# Designing a minibinder for an electron transfer flavoprotein domain

The target is the electron transfer flavoprotein alpha/beta-subunit N-terminal domain-containing protein from Bhargavaea cecembensis.

Target sequence: MARDVFIIGEIRDGSIIGEALEATAAAVQIAEGGEVTGGLCGSYPDRVAEEWIRYGVDRVVTLQDNEAVNPNRFVRAVRSEFMRENPDLVIAGHAGYGEELAFRLAESLDLPLVTEVIGITRYLGSLILLQEENWHTLYGDEEEKLIATIQPGRFRVPDQDPEYPGLIEPVGAKELKIRQPV

Starting binder: NKEVEIEFDEKALKAIAQMKDPEEMEKKINAEAQDIYNRLKDDYPKETIIYYLLLFFDALEKEMKKQNVSEATIKFAKEVVIKFAVKVLKQ

In silico complex, binder last:
Amino acid sequence: MARDVFIIGEIRDGSIIGEALEATAAAVQIAEGGEVTGGLCGSYPDRVAEEWIRYGVDRVVTLQDNEAVNPNRFVRAVRSEFMRENPDLVIAGHAGYGEELAFRLAESLDLPLVTEVIGITRYLGSLILLQEENWHTLYGDEEEKLIATIQPGRFRVPDQDPEYPGLIEPVGAKELKIRQPV
Amino acid sequence: NKEVEIEFDEKALKAIAQMKDPEEMEKKINAEAQDIYNRLKDDYPKETIIYYLLLFFDALEKEMKKQNVSEATIKFAKEVVIKFAVKVLKQ
């Protein structure tokens, strides 16, 4: 069953963090041919987006920030993307600001938050997110959305495909004005 | 996919729920999980086997609650089953 997945990315020292790449592996497994979209915020996000696409990301939404990442601006941009594209899942690595933004988004959108996922499996159309001490089932015949974080070290970074077809879509100031400051 | 018809050994569930030693409980849970795996592995994909391991835990949890087993012990049993399921997933 195909699902659309949005990944909260993080730039550190000019590169996508490894935990976001592990979350990308999880996202590709979940999507099963659905669209995998990433979000990036930083001083030079387009260079990092080009790198990230090679790991299996179909589209990267970029927000340029001339200073350190502003979490309020990034959360608003991700929330706007969620409202526009209606992905089935939002995923982050359980590290860095991705963990914090996943929590803030879950509260803002009133969605379930499934943290520190260690494995992904399915039965028929249902998706099962395994945690160390629990699991969560997302049933295929329900319109349930959720937010998840991936426990570091549990998923292998995907192989790169230098020719993977992906797009970079900068977030426009027009879209930010439409959302009104929270 | 073909529905799996499997019955969980009620005597084994009761025996596990009555165990006082976590090491013996873990050993018995793993033995039952291995039996489920062995019975299904030749006919079903690993995803189906994992689903039935989770159903096995649901049955075990029901028995443990019936016997007033502590929440801490139930949580431990859940962790054991999940660990086995993750091993199957990674094969």
């Amino acid at each position: 069953m195909a699902r659309d997945v949005f990944i909260i990315g993080e730039i550190r020292d000019g590169s996508i963090i490894g935990e976001a790449l592990e979350a990308t592996a999880a996202a590709v497994q979940i999507a099963e041919g659905g669209e995998v979209t990433g979000g990036l915020c930083g001083s030079y996000p387009d260079r990092v987006a080009e790198e990230w696409i090679r790991y299996g990301v179909d589209r990267v939404v970029t927000l340029q920030d001339n200073e350190a990442v502003n979490p309020n601006r990034f959360v608003r941009a991700v929330r706007s993307e969620f409202m526009r594209e209606n992905p089935d899942l939002v995923i982050a690595g359980h590290a860095g600001y991705g963990e914090e933004l996943a929590f803030r988004l879950a509260e803002s959108l009133d969605l379930p938050l499934v943290t520190e996922v260690i494995g992904i499996t399915r039965y028929l159309g249902s998706l099962i997110l395994l945690q160390e001490e629990n699991w969560h089932t997302l049933y295929g015949d329900e319109e349930e959305k959720l937010i998840a974080t991936i426990q570091p070290g549990r998923f292998r970074v995907p192989d790169q495909d230098p020719e993977y077809p992906g797009l970079i879509e900068p977030v426009g100031a027009k879209e930010l004005k439409i959302r009104q400051p929270v | 996919n073909k529905e799996v018809e499997i019955e969980f050994d009620e005597k084994a569930l009761k025996a596990i729920a009555q165990m006082k030693d976590p090491e013996e409980m873990e050993k018995k849970i793993n033995a039952e999980a291995q039996d489920i795996y062995n019975r299904l592995k030749d006919d079903y994909p690993k995803e189906t086997i994992i689903y039935y391991l989770l159903l096995f835990f649901d049955a075990l949890e029901k028995e443990m609650k019936k016997q007033n087993v502590s929440e801490a012990t139930i949580k431990f049993a859940k962790e054991v089953v999940i660990k086995f399921a993750v091993k199957v997933l990674k094969q």

All structures and binding effects here are computational predictions, not laboratory measurements.

## Trial 1

Problem: Should we expect the binder mutation F57M to leave binding intact, or change it?

Solution: Change it, much for the worse, by prediction. In the starting binder, our working design, F57 in helix 3 packs against target W135. With methionine, no reliable bound pose emerges. A flexible chain probably cannot replace a flat aromatic ring against tryptophan. F57 stays.

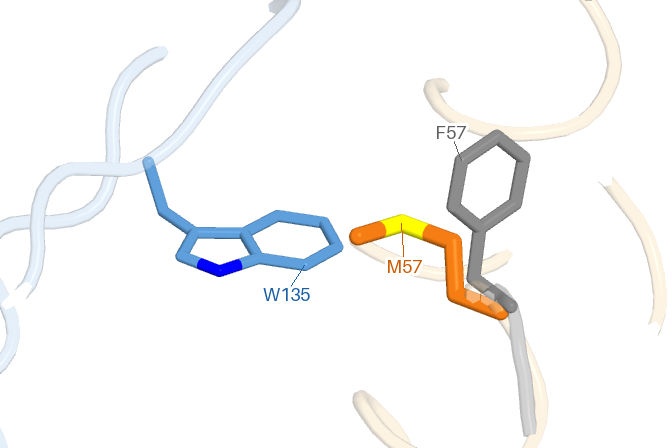
F57M near target W135, with the variant laid onto the earlier pose; in close-ups, the old side chain is gray, the new one orange and target residues blue. Dashes in these pictures mark polar contacts in a single prediction; only those that persist from model to model count as bonds in the text.

## Trial 2

Problem: What is the expected binding outcome of K75A relative to the working design?

Solution: Likely comparable. Binder K75, in helix 4, packs against target E133 and forms a salt bridge with it. Alanine makes no lasting contact, while binder K78 loses touch with target E133, and binder I82 with target Q131. The salt bridge seems dispensable, perhaps because water competes for surface charges. With no gain, K75 stays.

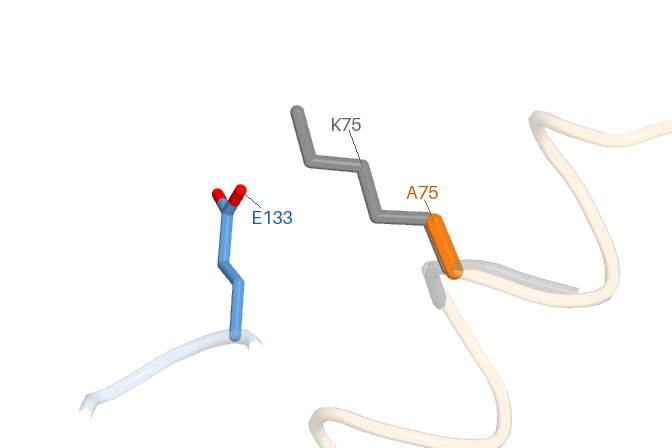
K75A beside target E133.

## Trial 3

Problem: Is the L54K variant predicted to bind less well than the working design?

Solution: Yes, far weaker binding is predicted. Binder L54, in helix 3, rests on target I128 and W135, whereas the lysine variant finds no dependable pose. Burying a charge against these nonpolar side chains is probably costly. The mutation is dropped.

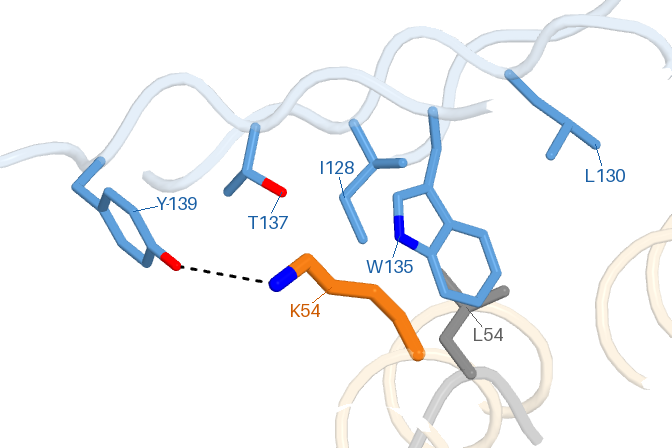
L54K with target I128, L130, W135, T137 and Y139.

## Trial 4

Problem: Suppose someone swaps in L54V. Is that an upgrade for predicted binding?

Solution: No, a large predicted downgrade. Valine still reaches target I128 and W135, but the pose shifts. Binder E47 gains a backbone hydrogen bond to target T121, and binder Y51 and L89 meet target I128 and I118, respectively. Meanwhile, binder K75 and K78 stop packing on target E133, and K78 on target N134. The shorter side chain may force a poorer overall fit despite the new contacts. L54 stays.

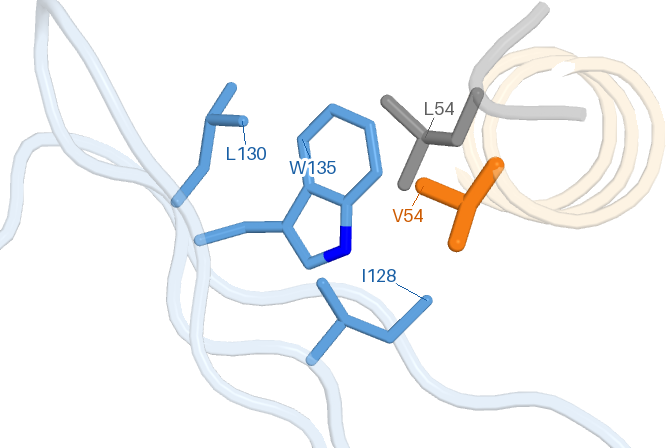
L54V with target I128, L130 and W135.

## Trial 5

Problem: How would I82T change the interaction with the target?

Solution: It is predicted to weaken it greatly. Binder I82, in helix 4, lies along the target's Q131–N134 loop and W135. Threonine keeps E133, N134 and W135 but gives up Q131 and E132. Binder K75 and K78 also lose their packing on target E133, though binder E47 gains packing on target T121. A smaller, more polar side chain apparently supports this loop poorly. I82 stays.

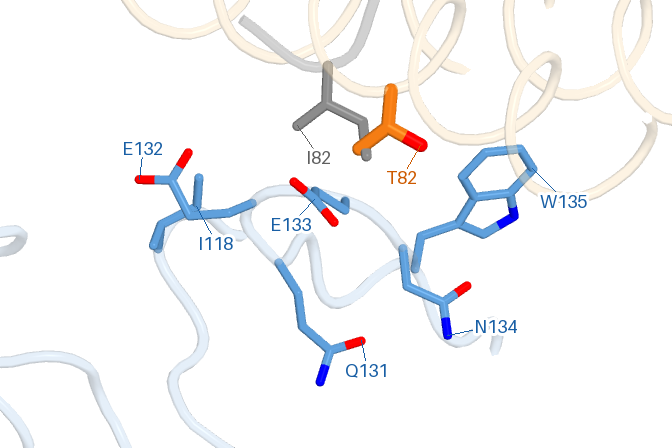
I82T with target I118 and Q131 through W135.

## Trial 6

Problem: Should we expect E47Y to preserve binding, or alter it?

Solution: Alter it, with a severe predicted loss. Binder E47, in helix 3, only grazes target T121 and R122, yet tyrosine leaves no credible pose. Such faint contacts do not explain the loss, though ring bulk or the missing negative charge could matter. E47 stays.

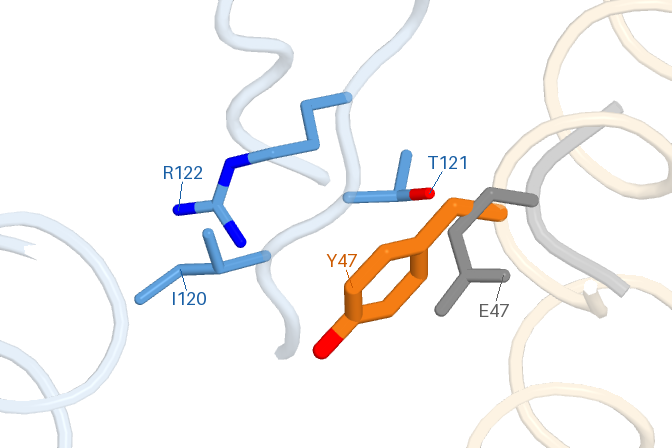
E47Y near target I120, T121 and R122.

## Trial 7

Problem: What binding outcome is expected for L89I against the working design?

Solution: Likely impaired. Binder L89, in helix 4, packs on target G119. Isoleucine does too, and binder I50 newly meets target T121, so the contacts offer no clear explanation. Branching nearer the backbone may suit the helix or this surface less well. L89 stays.

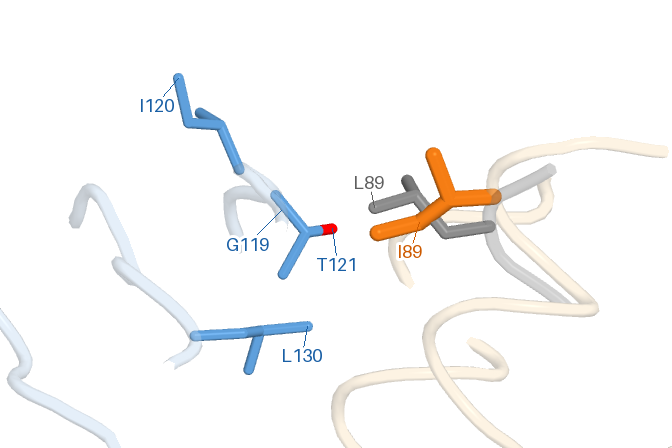
L89I with target G119, I120, T121 and L130.

## Trial 8

Problem: Is weaker binding expected from L54P?

Solution: Yes, much weaker binding is expected. Leucine's packing on target I128 and W135 gives way to no trustworthy pose at all. Proline lacks both leucine's reach and the backbone NH that a helix needs, so it may distort helix 3. The mutation is dropped.

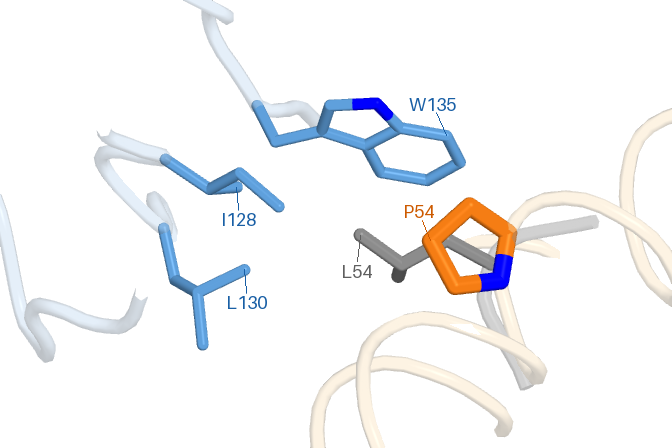
L54P near target I128, L130 and W135, with the variant laid onto the earlier pose.

## Trial 9

Problem: Suppose L54W is swapped in. Would that be an upgrade?

Solution: No, the prediction is a steep downgrade. The model cannot place this variant reliably on the target. Tryptophan is hydrophobic, but probably too bulky for the space leucine fills beside target I128 and W135. L54 stays.

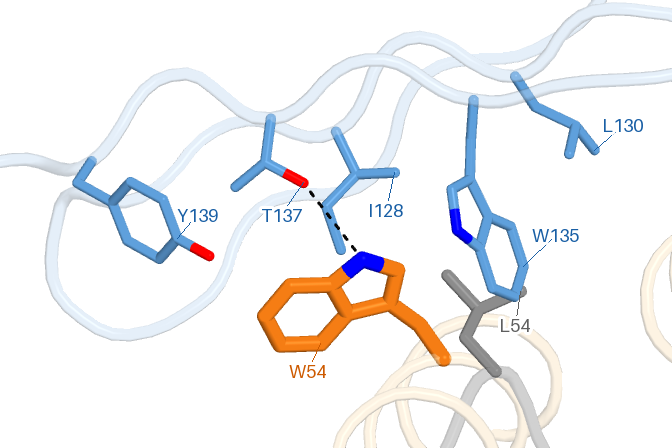
L54W with target I128, L130, W135, T137 and Y139.

## Trial 10

Problem: How would V86M affect the interaction with the target?

Solution: It is predicted to strengthen it. Binder V86, in helix 4, touches only target I118. Methionine keeps that contact and extends to target G119 and L130. Its longer, flexible side chain plausibly fills nonpolar space that valine leaves open. V86M joins the working design.

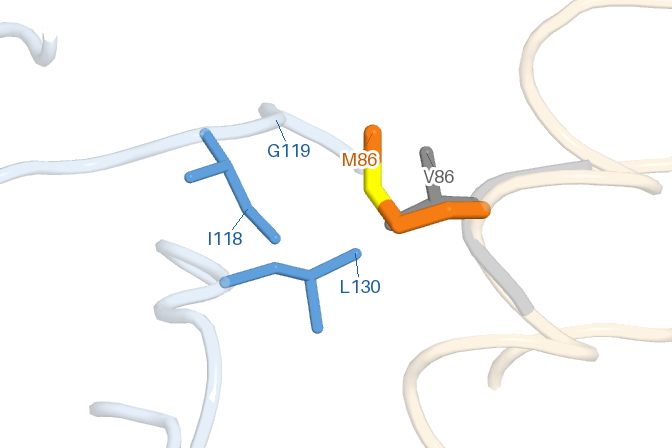
V86M with target I118, G119 and L130.

## Trial 11

Problem: With M86 in place, should we expect F57M to leave binding intact, or change it?

Solution: Change it, sharply for the worse in the model. Phenylalanine packs on target W135, but methionine holds no consistent target contact. Binder K75 also loses its packing and salt bridge with target E133, and binder K78 its hydrogen bond to target N134. The ring may help position the neighboring contacts. F57 stays.

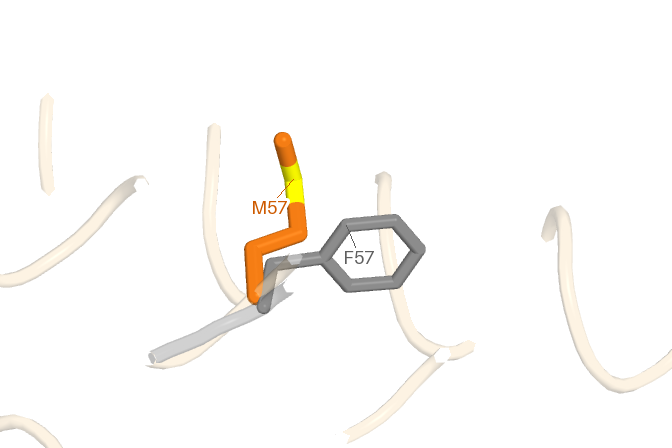
F57M, with the old binder laid onto the new pose and no target residue close enough to draw.

## Trial 12

Problem: What is the expected outcome of E79K relative to the working design?

Solution: Binding is predicted to improve. Binder E79, in helix 4, packs on target E133, bringing negative charges together. Lysine keeps the packing and removes the like-charge pairing. No new salt bridge appears, so relief of repulsion is the likeliest reason. E79K joins V86M in the working design.

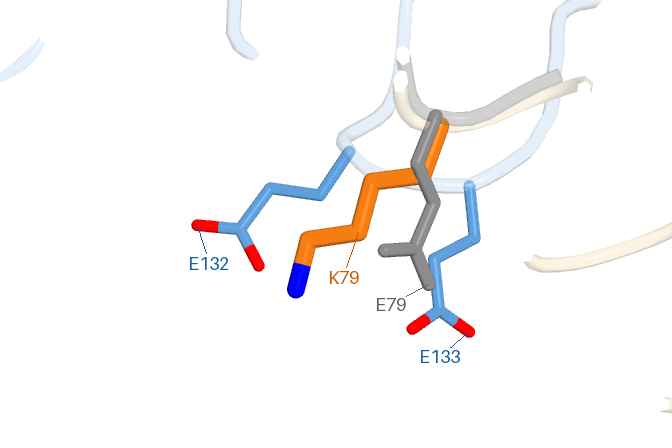
E79K beside target E132 and E133.

## Trial 13

Problem: Is the E3D variant predicted to bind less well than the working design?

Solution: No, comparable binding is predicted. Binder E3, in a loop near the N-terminus, just brushes target Y123. The shorter aspartate keeps the charge but has no persistent contact, suggesting that this touch contributes little. E3 stays.

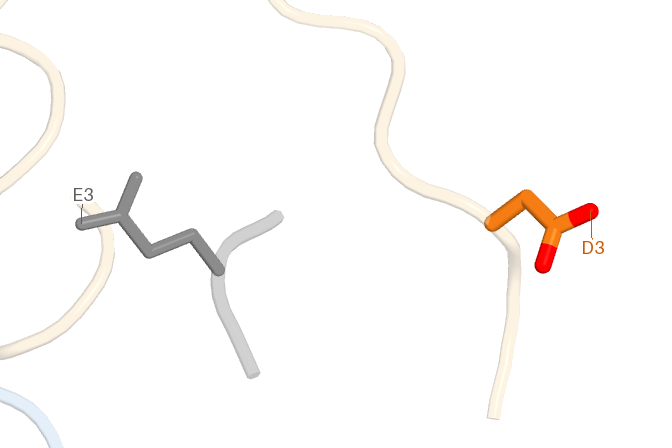
E3D, with the old binder laid onto the new pose and no target residue near enough to show.

## Trial 14

Problem: Suppose someone introduces K2P. Is that an upgrade for predicted binding?

Solution: No, more of a wash in the prediction. Binder K2 has only glancing contact with target Y123, and proline makes no regular contact. A terminal loop can probably absorb proline's rigidity, with no helix to disrupt. K2 stays.

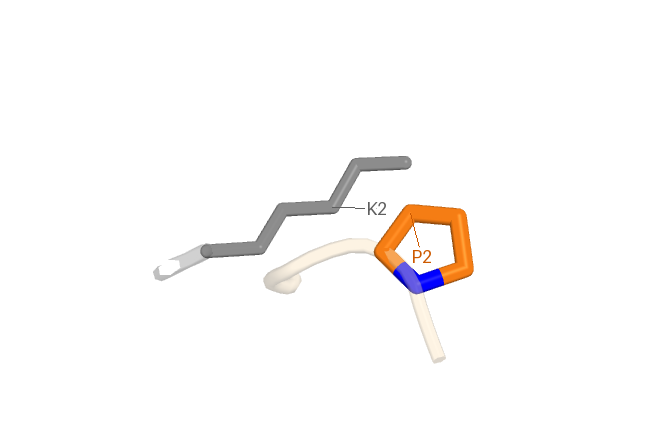
K2P, with the old binder laid onto the new pose and no target residue within drawing range.

## Trial 15

Problem: How would L54F change the interaction with the target?

Solution: It is expected to weaken it. In the working design, binder L54 now touches target L130 as well as I128 and W135. Phenylalanine loses I128, and binder K78 stops packing on target E133. With smaller, larger and charged replacements all faring worse, this site seems to select for leucine's shape as well as its hydrophobicity. L54 stays.

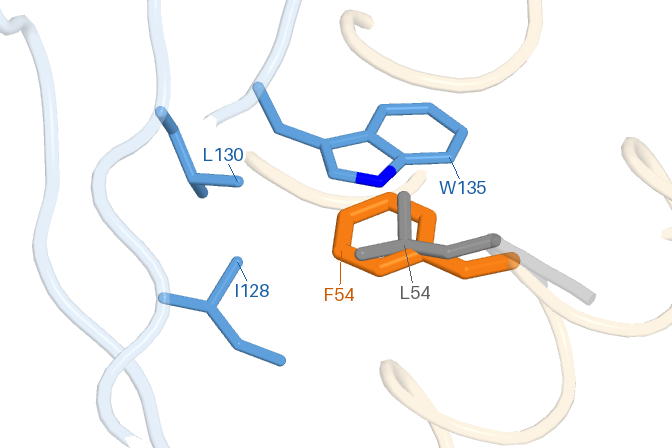
L54F with target I128, L130 and W135.

## Trial 16

Problem: Should we expect K75F to maintain binding, or change it?

Solution: Change it, for the worse, as modelled. Phenylalanine still packs on target E133 but cannot form lysine's salt bridge, and binder K78 loses its packing on that glutamate. Alanine forfeited both without penalty in trial 2, albeit in the starting binder, so the likelier trouble is a bulky nonpolar ring beside an acidic loop. K75 stays.

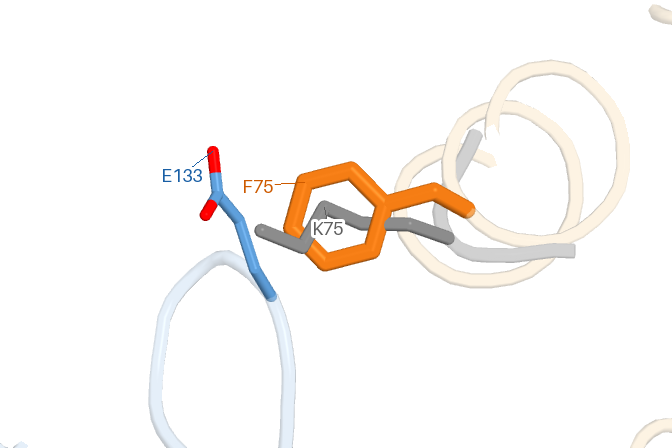
K75F beside target E133.

## Trial 17

Problem: What binding outcome is expected for V4L against the working design?

Solution: Likely comparable. Binder V4, in the N-terminal loop, skims target Y123, and leucine establishes no stable contact despite its extra length. This segment appears peripheral to the interface. V4 stays.

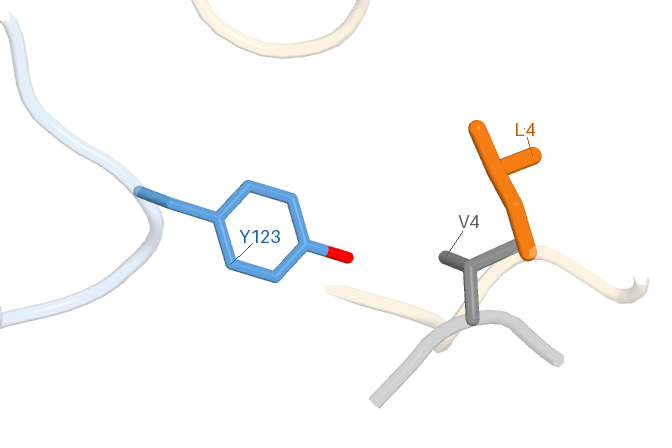
V4L near target Y123.

## The final design

The best design carries V86M and E79K. It is predicted to bind far better than the starting binder, with a confidently modelled interface.

Final binder: NKEVEIEFDEKALKAIAQMKDPEEMEKKINAEAQDIYNRLKDDYPKETIIYYLLLFFDALEKEMKKQNVSEATIKFAKKVVIKFAMKVLKQ

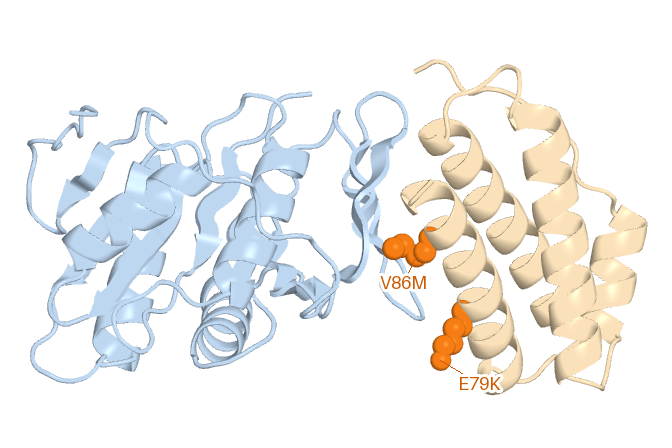
The whole final complex, with the target pale blue, the binder pale orange and side chains that differ from the start as orange spheres.

## What this target wants from a binder

The predictions favor closely fitted nonpolar side chains from helices 3 and 4 against the target's strands. That means leucine at binder position 54 for target I128, L130 and W135, phenylalanine at 57 for W135, and isoleucine at 82 for W135 and the preceding loop. Methionine's reach is favored at binder position 86, over target I118, G119 and L130, and leucine at 89, over G119. Binder T48 and Y51 pack on target Y123, though neither is varied here.

Near target E133, the predictions favor lysine over glutamate at binder position 79, while 75 accepts lysine or alanine. Binder K78, also untested, hydrogen-bonds to target N134. Binder K90 ends up near the like-charged target R154, with unknown effect.

On the binder, the predictions argue against charge, proline or a change of size at 54, methionine at 57, threonine at 82, isoleucine at 89, tyrosine at 47 and phenylalanine at 75. The mutations tried at positions 2 to 4 make little predicted difference.